How does a binder grip a surface where greasy side chains, charges and bare backbone lie side by side? This site on a bacterial nuclear transport factor 2 family protein presents all of them. Covering its hydrophobic parts is favorable, but every polar group that loses its water in the process needs a new partner.

The target sequence is: MKSNKELVTAFAKTWNNLDSSFIRDLLDPDFHYASQWVLDEIKNKEDYLSYLDKKLQAISNSGTRLIAELGEHENKYCLVLNQIQNGRANKVTFLIETKNGKLLRADTCMIPDPKEIKMLNIIPK

The starting binder, a nanobody of 122 residues, is: QVQLQESGGGLVQAGGSLRLSCAAAGRTDSANFMGWFRQAPGKEREFVGTMNIKLGTIYYADSVKGRFIISRDNAKNTVYLQMNSLKPEDTAVYYCAAFKEDPDTFLPYYYWGQGTQVTVSS

Structure prediction before any mutation:
């Protein structure tokens, strides 16, 4: 029953709090993750959560700051993930697909470039 | 931590074939992917193809699909690039690369070989 906006917001809270609990029950069992940056994919919920928990821990340990901000692309909500290290920002587009109140897919993208995303100035906590 | 040693480059006539090898040494479990990039004079280094070492999945750039074949010898920690139907525009320095996603970012971290020259004459 959750909307696309609510599901995308939960994913943003995951990144902004470094806490996967916001989405663990919202992931479809066949959740699909892919990255355009490393040409890799993960084809189910359990493997994605293992990857995600390791990523969140590594970000926490590095002391770098990660901010997930809501945007829109092709009339759908998405995220831009911004990581700031030593005065440099690394931004990536994070596209999310939903169906039937569940998170179905996420992609860490090179295209579309973050500059092509309509930013909504919403940083969920 | 991963050291890459390339071999097999050289001069070949258009339409010919050549096989490049890349032997990996050191912490081979430090990379999830091995593959090939190339750089022609005056151009940016470009992706050619890569293999996910764990899953065996192979991805190619459109410009080489159907002509280039990546394979692996697990016993020797060696990845190959079989180049068939070579064209003058394939002339470049070919680099073996190993990479993984940075633990704390979404970007790749690369380990590079020194490169091997491939020259295709017409």
């Amino acid at each position: 029953m959750k909307s696309n906006k609510e599901l995308v917001t939960a994913f943003a809270k995951t990144w902004n709090n470094l806490d996967s609990s916001f989405i663990r029950d919202l992931l479809d069992p066949d959740f699909h993750y892919a990255s355009q940056w490393v040409l890799d994919e993960i084809k189910n919920k359990e493997d994605y959560l293992s990857y995600l928990d390791k990523k969140l821990q590594a970000i926490s340990n590095s002391g770098t700051r990660l901010i997930a901000e809501l945007g829109e692309h092709e009339n759908k909500y998405c995220l831009v993930l911004n990581q700031i290290q030593n005065g440099r920002a690394n931004k990536v587009t994070f596209l999310i697909e939903t169906k039937n109140g569940k998170l179905l897919r996420a992609d860490t993208c090179m295209i579309p470039d973050p500059k092509e995303i309509k930013m909504l100035n919403i940083i969920p906590k | 931590q991963v050291q890459l040693q390339e071999s097999g480059g050289g001069l070949v006539q258009a339409g010919g074939s050549l096989r490049l090898s890349c032997a990996a040494a050191g912490r081979t479990d430090s990379a999830n992917f091995m593959g090939w990039f190339r750089q022609a004079p005056g151009k940016e280094r470009e992706f050619v193809g890569t293999m996910n070492i764990k899953l065996g999945t192979i991805y190619y750039a459109d410009s080489v699909k159907g002509r280039f074949i990546i394979s692996r010898d697990n016993a020797k920690n060696t990845v190959y690039l079989q180049m068939n139907s070579l064209k003058p525009e394939d002339t470049a320095v070919y680099y073996c690369a190993a990479f993984k996603e940075d633990p704390d970012t979404f970007l790749p971290y690369y380990y590079w070989g020194q490169g091997t020259q491939v020259t295709v004459s017409s």

Numbering runs sequentially along each chain and follows no antibody scheme. All structures here are computer models, and the effects on binding are predicted from them, not measured.

At the start, the binder's CDR1 and CDR2 loops meet target Leu39 and Asp40, while its CDR3 loop reaches target residues including Trp15, Trp37, Val38, Lys55 and Gln83. Each design mutates the best one so far, the incumbent, and is compared with it.

Is binding impaired by F33H?

Result: Not at all; predicted binding is enhanced. In CDR1, binder Phe33 simply rests against target Asp40. Histidine keeps a flat ring but adds polar nitrogens, and it hydrogen-bonds to Asp40 and to the backbone of target Val38 and Leu39, while also packing against Leu39. The gain probably comes from giving these polar groups a partner that a phenyl ring cannot supply. This design becomes the incumbent.

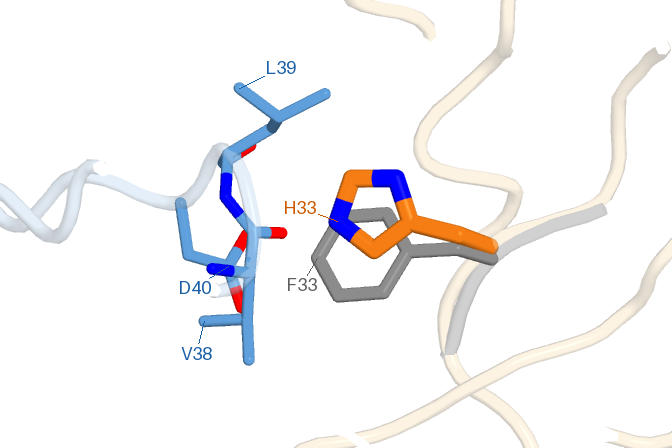
F33H beside target Val38, Leu39 and Asp40, with the old side chain gray, the new one orange and target residues blue. The close-ups each come from a single predicted structure, whose polar contacts are dashed; a bond that most other predictions lack is treated as absent in the text.

How do H33N and F106Q alter the way the binder recognizes the target?

Result: Predicted recognition worsens sharply. The variant cannot be placed reliably, so its contacts are unknown. In the incumbent, binder Phe106 sits among target Trp15, Leu81, Val92 and Thr108, a largely hydrophobic pocket that should suit glutamine poorly. Asparagine may also fall short of the hydrogen bonds made by binder His33. Either mutation could be responsible, and neither is kept.

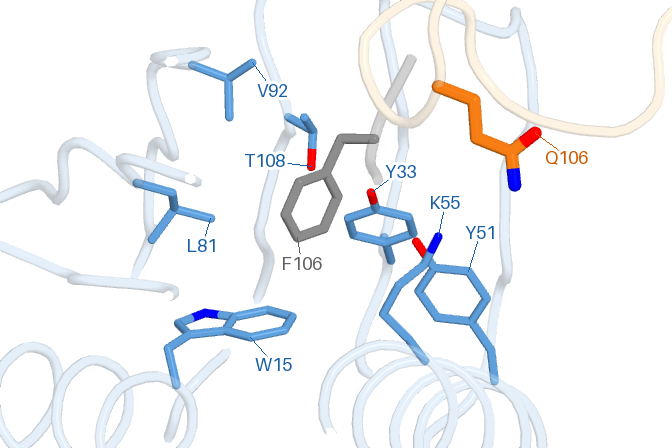
F106Q laid onto the earlier design's pose, among target Trp15, Leu81, Val92 and Thr108.

Does pairing F99L with P103Y improve binding, or is it a liability?

Result: It is predicted to be a serious liability. In the incumbent, binder Phe99 leans on target Val38, and binder Pro103 makes a backbone hydrogen bond to target Lys55. No trustworthy arrangement emerges for the variant. Leucine may cover the valine less well, and trading proline's rigid ring for tyrosine may unsettle CDR3. The incumbent stays.

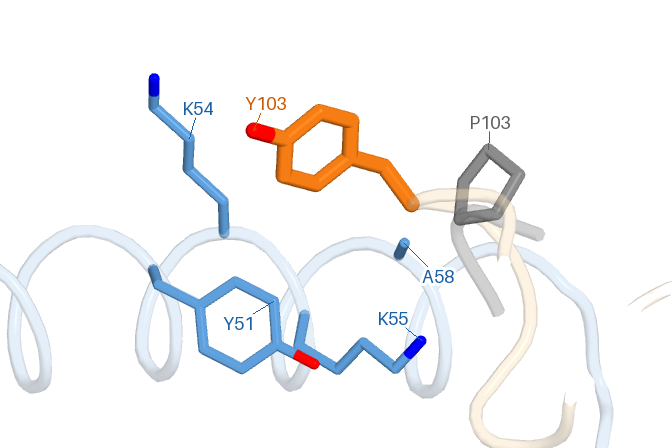
P103Y near target Tyr51, Lys54, Lys55 and Ala58.

Would Y59R with F106L compromise the binder's hold on the target?

Result: Yes, the modelled hold is much weaker. Binder Arg59 keeps the tyrosine's contact with target Leu39 and adds target Gln36. Binder Leu106 still meets target Trp15 and Leu81, but exchanges Val92 and Thr108 for Leu66 and a backbone hydrogen bond to Gln83. Although binder Leu107 picks up target Val92, binder Phe99 loses target Val38, and binder Asp104 loses target Ala58 and Ile59. A smaller residue in the pocket may reseat the loop, though the arginine could share the blame. Both mutations are dropped.

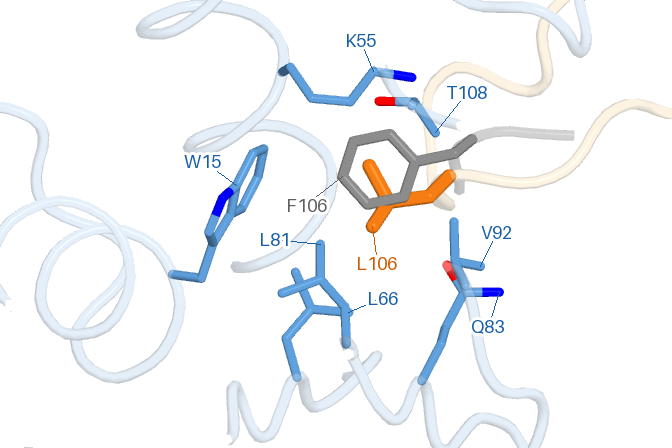
F106L among target Trp15, Leu66, Leu81, Gln83, Val92 and Thr108.

If F99T and T105N were made, would binding suffer?

Result: Yes, it is expected to suffer greatly. Threonine offers target Val38 much less hydrophobic surface than binder Phe99 does. Binder Thr105 lies against target Gln83 and makes a backbone hydrogen bond to target Lys55, and its branched side chain may help shape the loop. With no dependable model of the new complex, these explanations remain guesses. The incumbent stands.

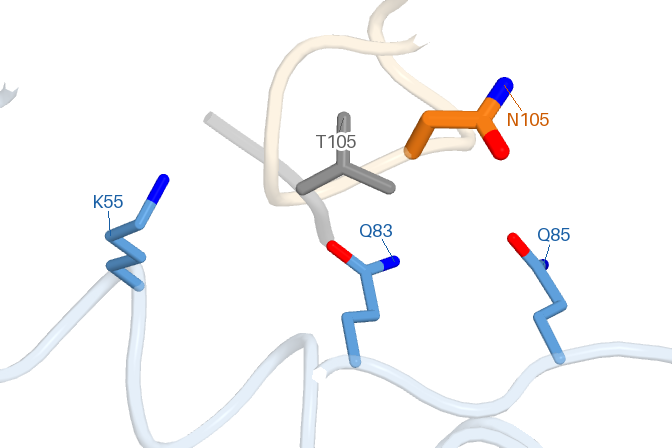
T105N beside target Lys55, Gln83 and Gln85.

Does E101Y make the nanobody bind the target better?

Result: No, it is predicted to bind far worse. Binder Glu101 forms a salt bridge with target Lys55, hydrogen-bonds to target Tyr51, and packs against that tyrosine and target Val38. The variant finds no convincing position and is set aside. Because this mutation comes alone, the loss belongs to position 101, plausibly because a bulky neutral ring cannot replace a carboxylate next to a lysine.

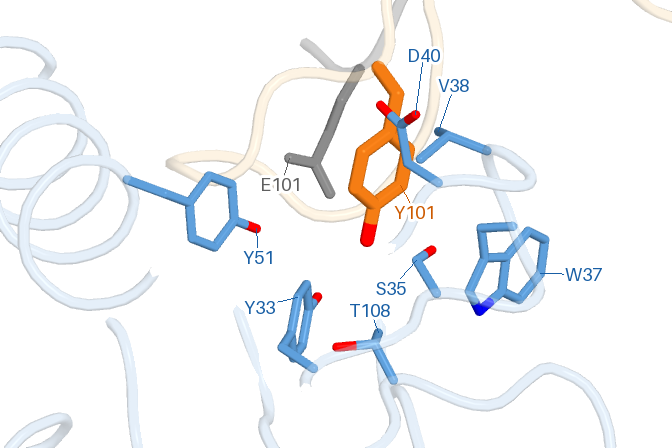
E101Y laid onto the earlier design's pose, near target Trp37, Val38, Asp40 and Tyr51.

Is binding impaired by F99L together with L107T?

Result: Yes, predicted binding is severely impaired. The incumbent's Phe99 covers target Val38, and its Leu107 lies against target Trp37 and Asn90. Both replacements are smaller, which may leave the target's hydrophobic loop poorly covered, but the variant's placement is too uncertain to confirm this. Neither is carried forward.

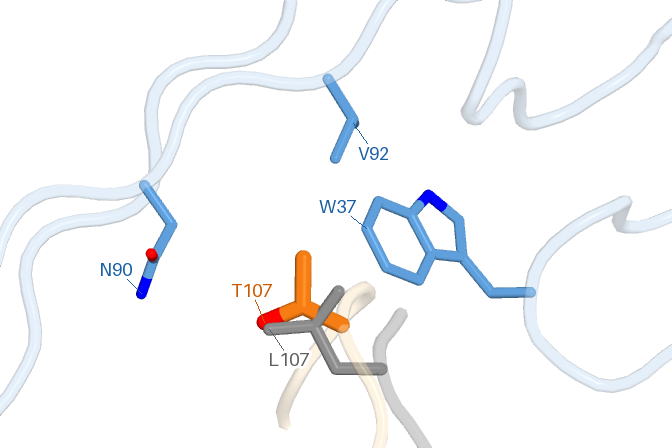
L107T beside target Trp37, Asn90 and Val92.

How do E101L and T105E change recognition of the target?

Result: Computed recognition becomes far worse. Leucine cannot reproduce binder Glu101's salt bridge to target Lys55 or its hydrogen bond to target Tyr51. A new glutamate at binder position 105, also near that lysine in the incumbent, does not rescue the design and may carry its own cost. No clear binding geometry emerges, and the incumbent remains.

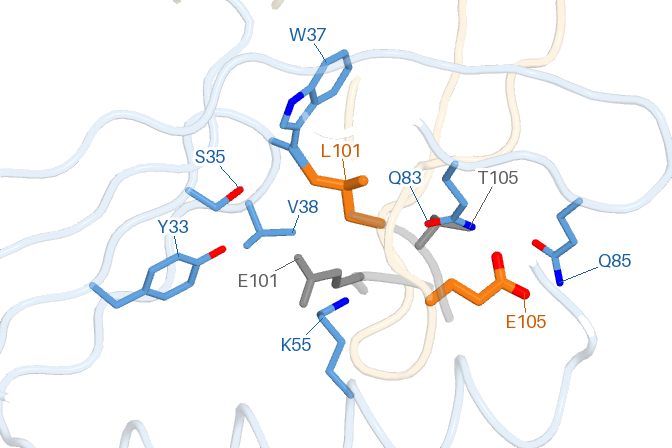
E101L and T105E with target Trp37, Val38, Lys55, Gln83 and Gln85.

Does combining E101D with L107G improve binding, or is it a liability?

Result: It is a predicted liability. Binder Asp101 keeps the charge and still touches target Val38, but loses target Tyr51 and Lys55, which suggests that glutamate's extra reach matters. Binder Gly107 gives up target Trp37 and Asn90 and makes a backbone hydrogen bond to target Gln83.

The whole binder shifts. Its Phe37 and Phe99 gain contacts with target Met110 and Trp37 respectively, but its His33 lets go of target Val38 and Leu39, and its Glu44 approaches the like charge of target Glu116. The pair is not kept.

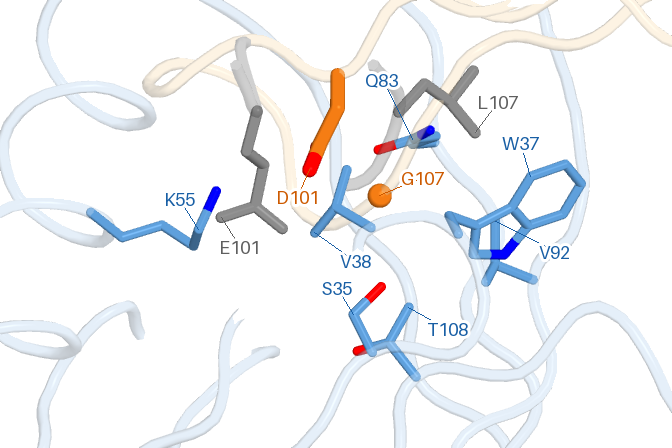
E101D and L107G with target Trp37, Val38, Lys55 and Gln83.

Would E101Q with F106I compromise the binder's hold?

Result: Yes, the predicted hold weakens drastically. Glutamine has the length of binder Glu101 but no charge to pair with target Lys55. Isoleucine is hydrophobic, yet lacks the broad ring that binder Phe106 sets against target Trp15 and Leu81. The modelled complex is too doubtful to show which loss matters more, and the incumbent is retained.

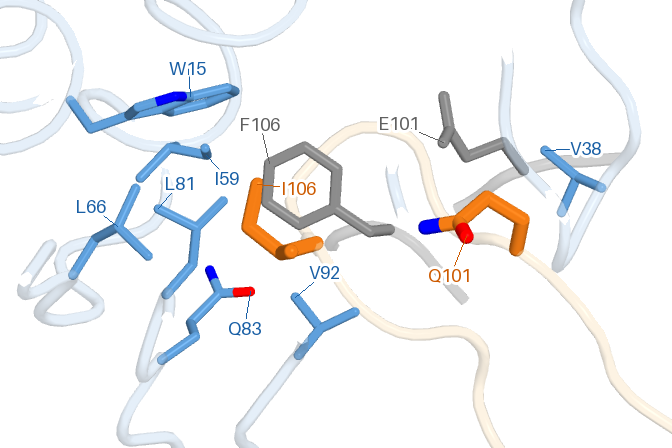
F106I and E101Q with target Trp15, Val38, Leu66, Leu81 and Val92.

If N52H and D102L were made, would binding suffer?

Result: Yes, heavily, according to the prediction. In the incumbent, binder Asn52 hydrogen-bonds to target Asp40, and binder Asp102 makes a backbone hydrogen bond to target Lys55. Histidine may fit poorly where the smaller amide sits, and leucine removes a negative charge near the lysine. There is no credible bound structure to test either idea, and both mutations are discarded.

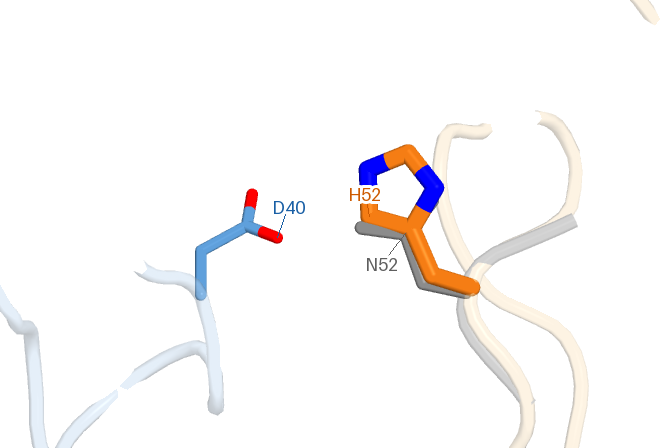
N52H laid onto the earlier design's pose, beside target Asp40.

Do N52S and P108V make the nanobody bind better?

Result: No, computed binding is much worse. Serine may be too short to reach target Asp40 as binder Asn52 does. Binder Pro108 nestles against target Trp37 and Val38, and valine, though hydrophobic, does not constrain the backbone in the same way. How this variant would sit is unresolved, and the incumbent carries on.

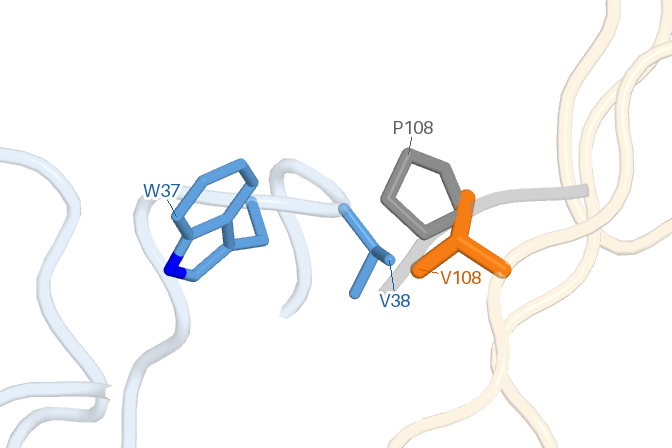
P108V laid onto the earlier design's pose, beside target Trp37 and Val38.

Is binding impaired by D104I together with L107R?

Result: Not at all; it is predicted to be enhanced. Binder Ile104 keeps the contact with target Ser62 and the backbone hydrogen bond to target Gln83. It gains target Thr64 while giving up Ala58, Ile59 and a hydrogen bond to Gln85. Binder Arg107 still lies against target Trp37, but trades contact with target Asn90 for a hydrogen bond to the backbone of target Lys91. Nearby, binder Phe106 gains target Leu66 and Gln83 and loses Val92, and binder Thr105 leaves Gln83.

Isoleucine may avoid the cost of partly burying a charge, while arginine offers both a greasy stem and a polar tip. Neither can be credited separately, and both join His33 in the new incumbent.

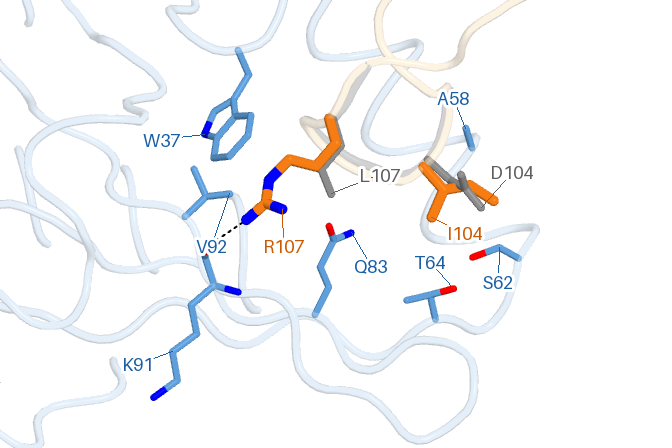
D104I and L107R with target Trp37, Ser62, Thr64, Gln83 and Lys91.

How does L55Y alter the way the binder recognizes the target?

Result: Predicted recognition worsens. In CDR2, binder Leu55 touches target Glu41, and tyrosine extends that contact to target Ile42 and Lys43. However, binder Asn52 and Arg107 lose their hydrogen bonds to the backbone of target Leu39 and Lys91 respectively, and binder Phe106 swaps target Leu66 for Val92. The local gain seems to be paid for by poorer seating elsewhere, so the leucine stays.

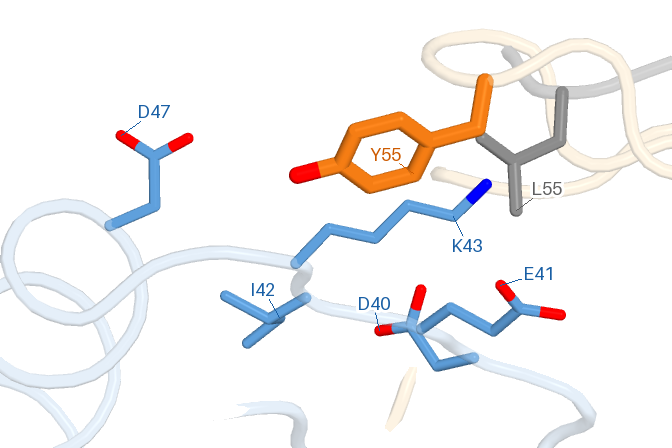
L55Y beside target Glu41, Ile42 and Lys43.

Does I104V improve binding, or is it a liability?

Result: Neither; it is about neutral in the prediction. Binder Val104 retains target Ser62 and Thr64 and the backbone hydrogen bond to Gln83, and adds target Ala58 and Ile59. Binder Phe106 meanwhile loses a contact with target Lys55. Either branched hydrophobic side chain appears to serve here, and the incumbent keeps Ile104.

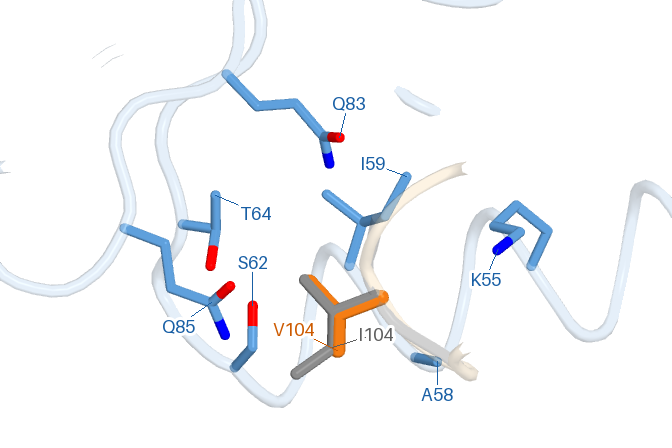
I104V among target Ala58, Ile59, Ser62, Thr64 and Gln83.

Would N32S compromise the binder's hold on the target?

Result: Unlikely; the modelled hold stays about the same. Binder Asn32 hydrogen-bonds to target Asp40, whereas the shorter serine only grazes it. That bond seems to add little, perhaps because the aspartate has another partner in binder Asn52. The incumbent keeps Asn32.

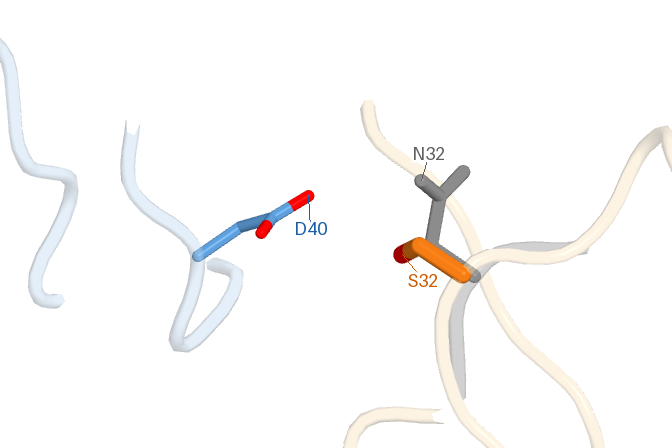
N32S beside target Asp40.

If L55Q and P108I were made, would binding suffer?

Result: Yes, a large loss is predicted. Glutamine puts a polar group where binder Leu55 touches target Glu41, and isoleucine replaces the compact ring of binder Pro108 against target Trp37 and Val38. The variant has no well-defined place on the target and is not kept. As with P108V, losing the proline is a plausible cause, but the accompanying mutation prevents a firm verdict.

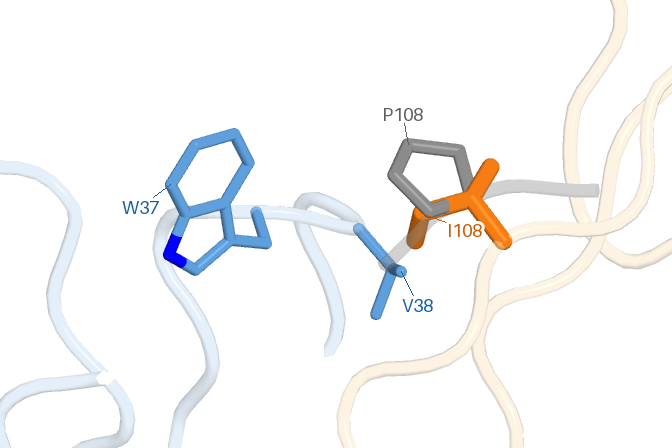
P108I laid onto the earlier design's pose, beside target Trp37 and Val38.

Do D102T and I104G make the nanobody bind better?

Result: No, it is expected to bind far worse. Binder Asp102 and Ile104 make backbone hydrogen bonds to target Lys55 and Gln83 respectively, and such bonds depend on the loop's shape. Glycine adds flexibility and removes the side chain that meets target Ser62 and Thr64, while threonine removes a charge. No reliable structure shows which matters, and the incumbent is unchanged.

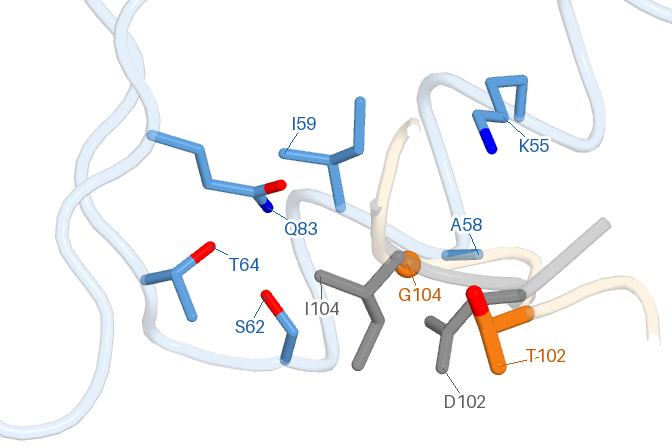
I104G and D102T with target Lys55, Ser62, Thr64 and Gln83.

The best design overall carries F33H, D104I and L107R. It is predicted to bind far better than the starting nanobody, with moderate confidence in its modelled interface.

Its sequence is: QVQLQESGGGLVQAGGSLRLSCAAAGRTDSANHMGWFRQAPGKEREFVGTMNIKLGTIYYADSVKGRFIISRDNAKNTVYLQMNSLKPEDTAVYYCAAFKEDPITFRPYYYWGQGTQVTVSS

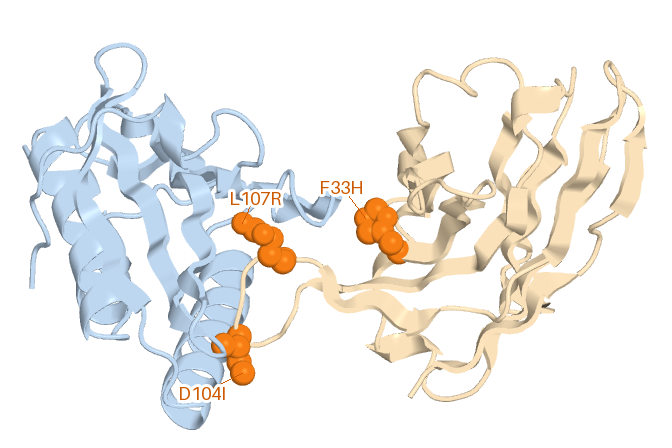
The final complex, with the target pale blue, the binder pale orange and side chains that differ from the start as orange spheres.

Along target Val38, Leu39 and Asp40, the predictions favor hydrogen-bonding partners, most clearly histidine over phenylalanine at binder position 33. Binder Asn52 also bonds there, while position 32 accepts asparagine or serine. In CDR3 they favor glutamate at 101, with the charge and reach to engage target Lys55 and Tyr51. They also favor isoleucine or valine at binder position 104 in company with arginine at 107, which spans target Trp37 and the backbone of Lys91.

The favored designs keep binder Phe106 in the pocket by target Trp15 and Leu81, binder Phe99 and Pro108 on the target's Trp37–Val38 loop, and the backbone bonds from binder Asp102, Pro103 and Thr105 to target Lys55, although the evidence for these comes only from paired mutations. The predictions argue against replacing binder Glu101, shrinking the CDR3 aromatics, or loosening that loop by removing prolines or adding glycine. They also disfavor tyrosine at binder position 55, where extra contact comes with the loss of hydrogen bonds elsewhere.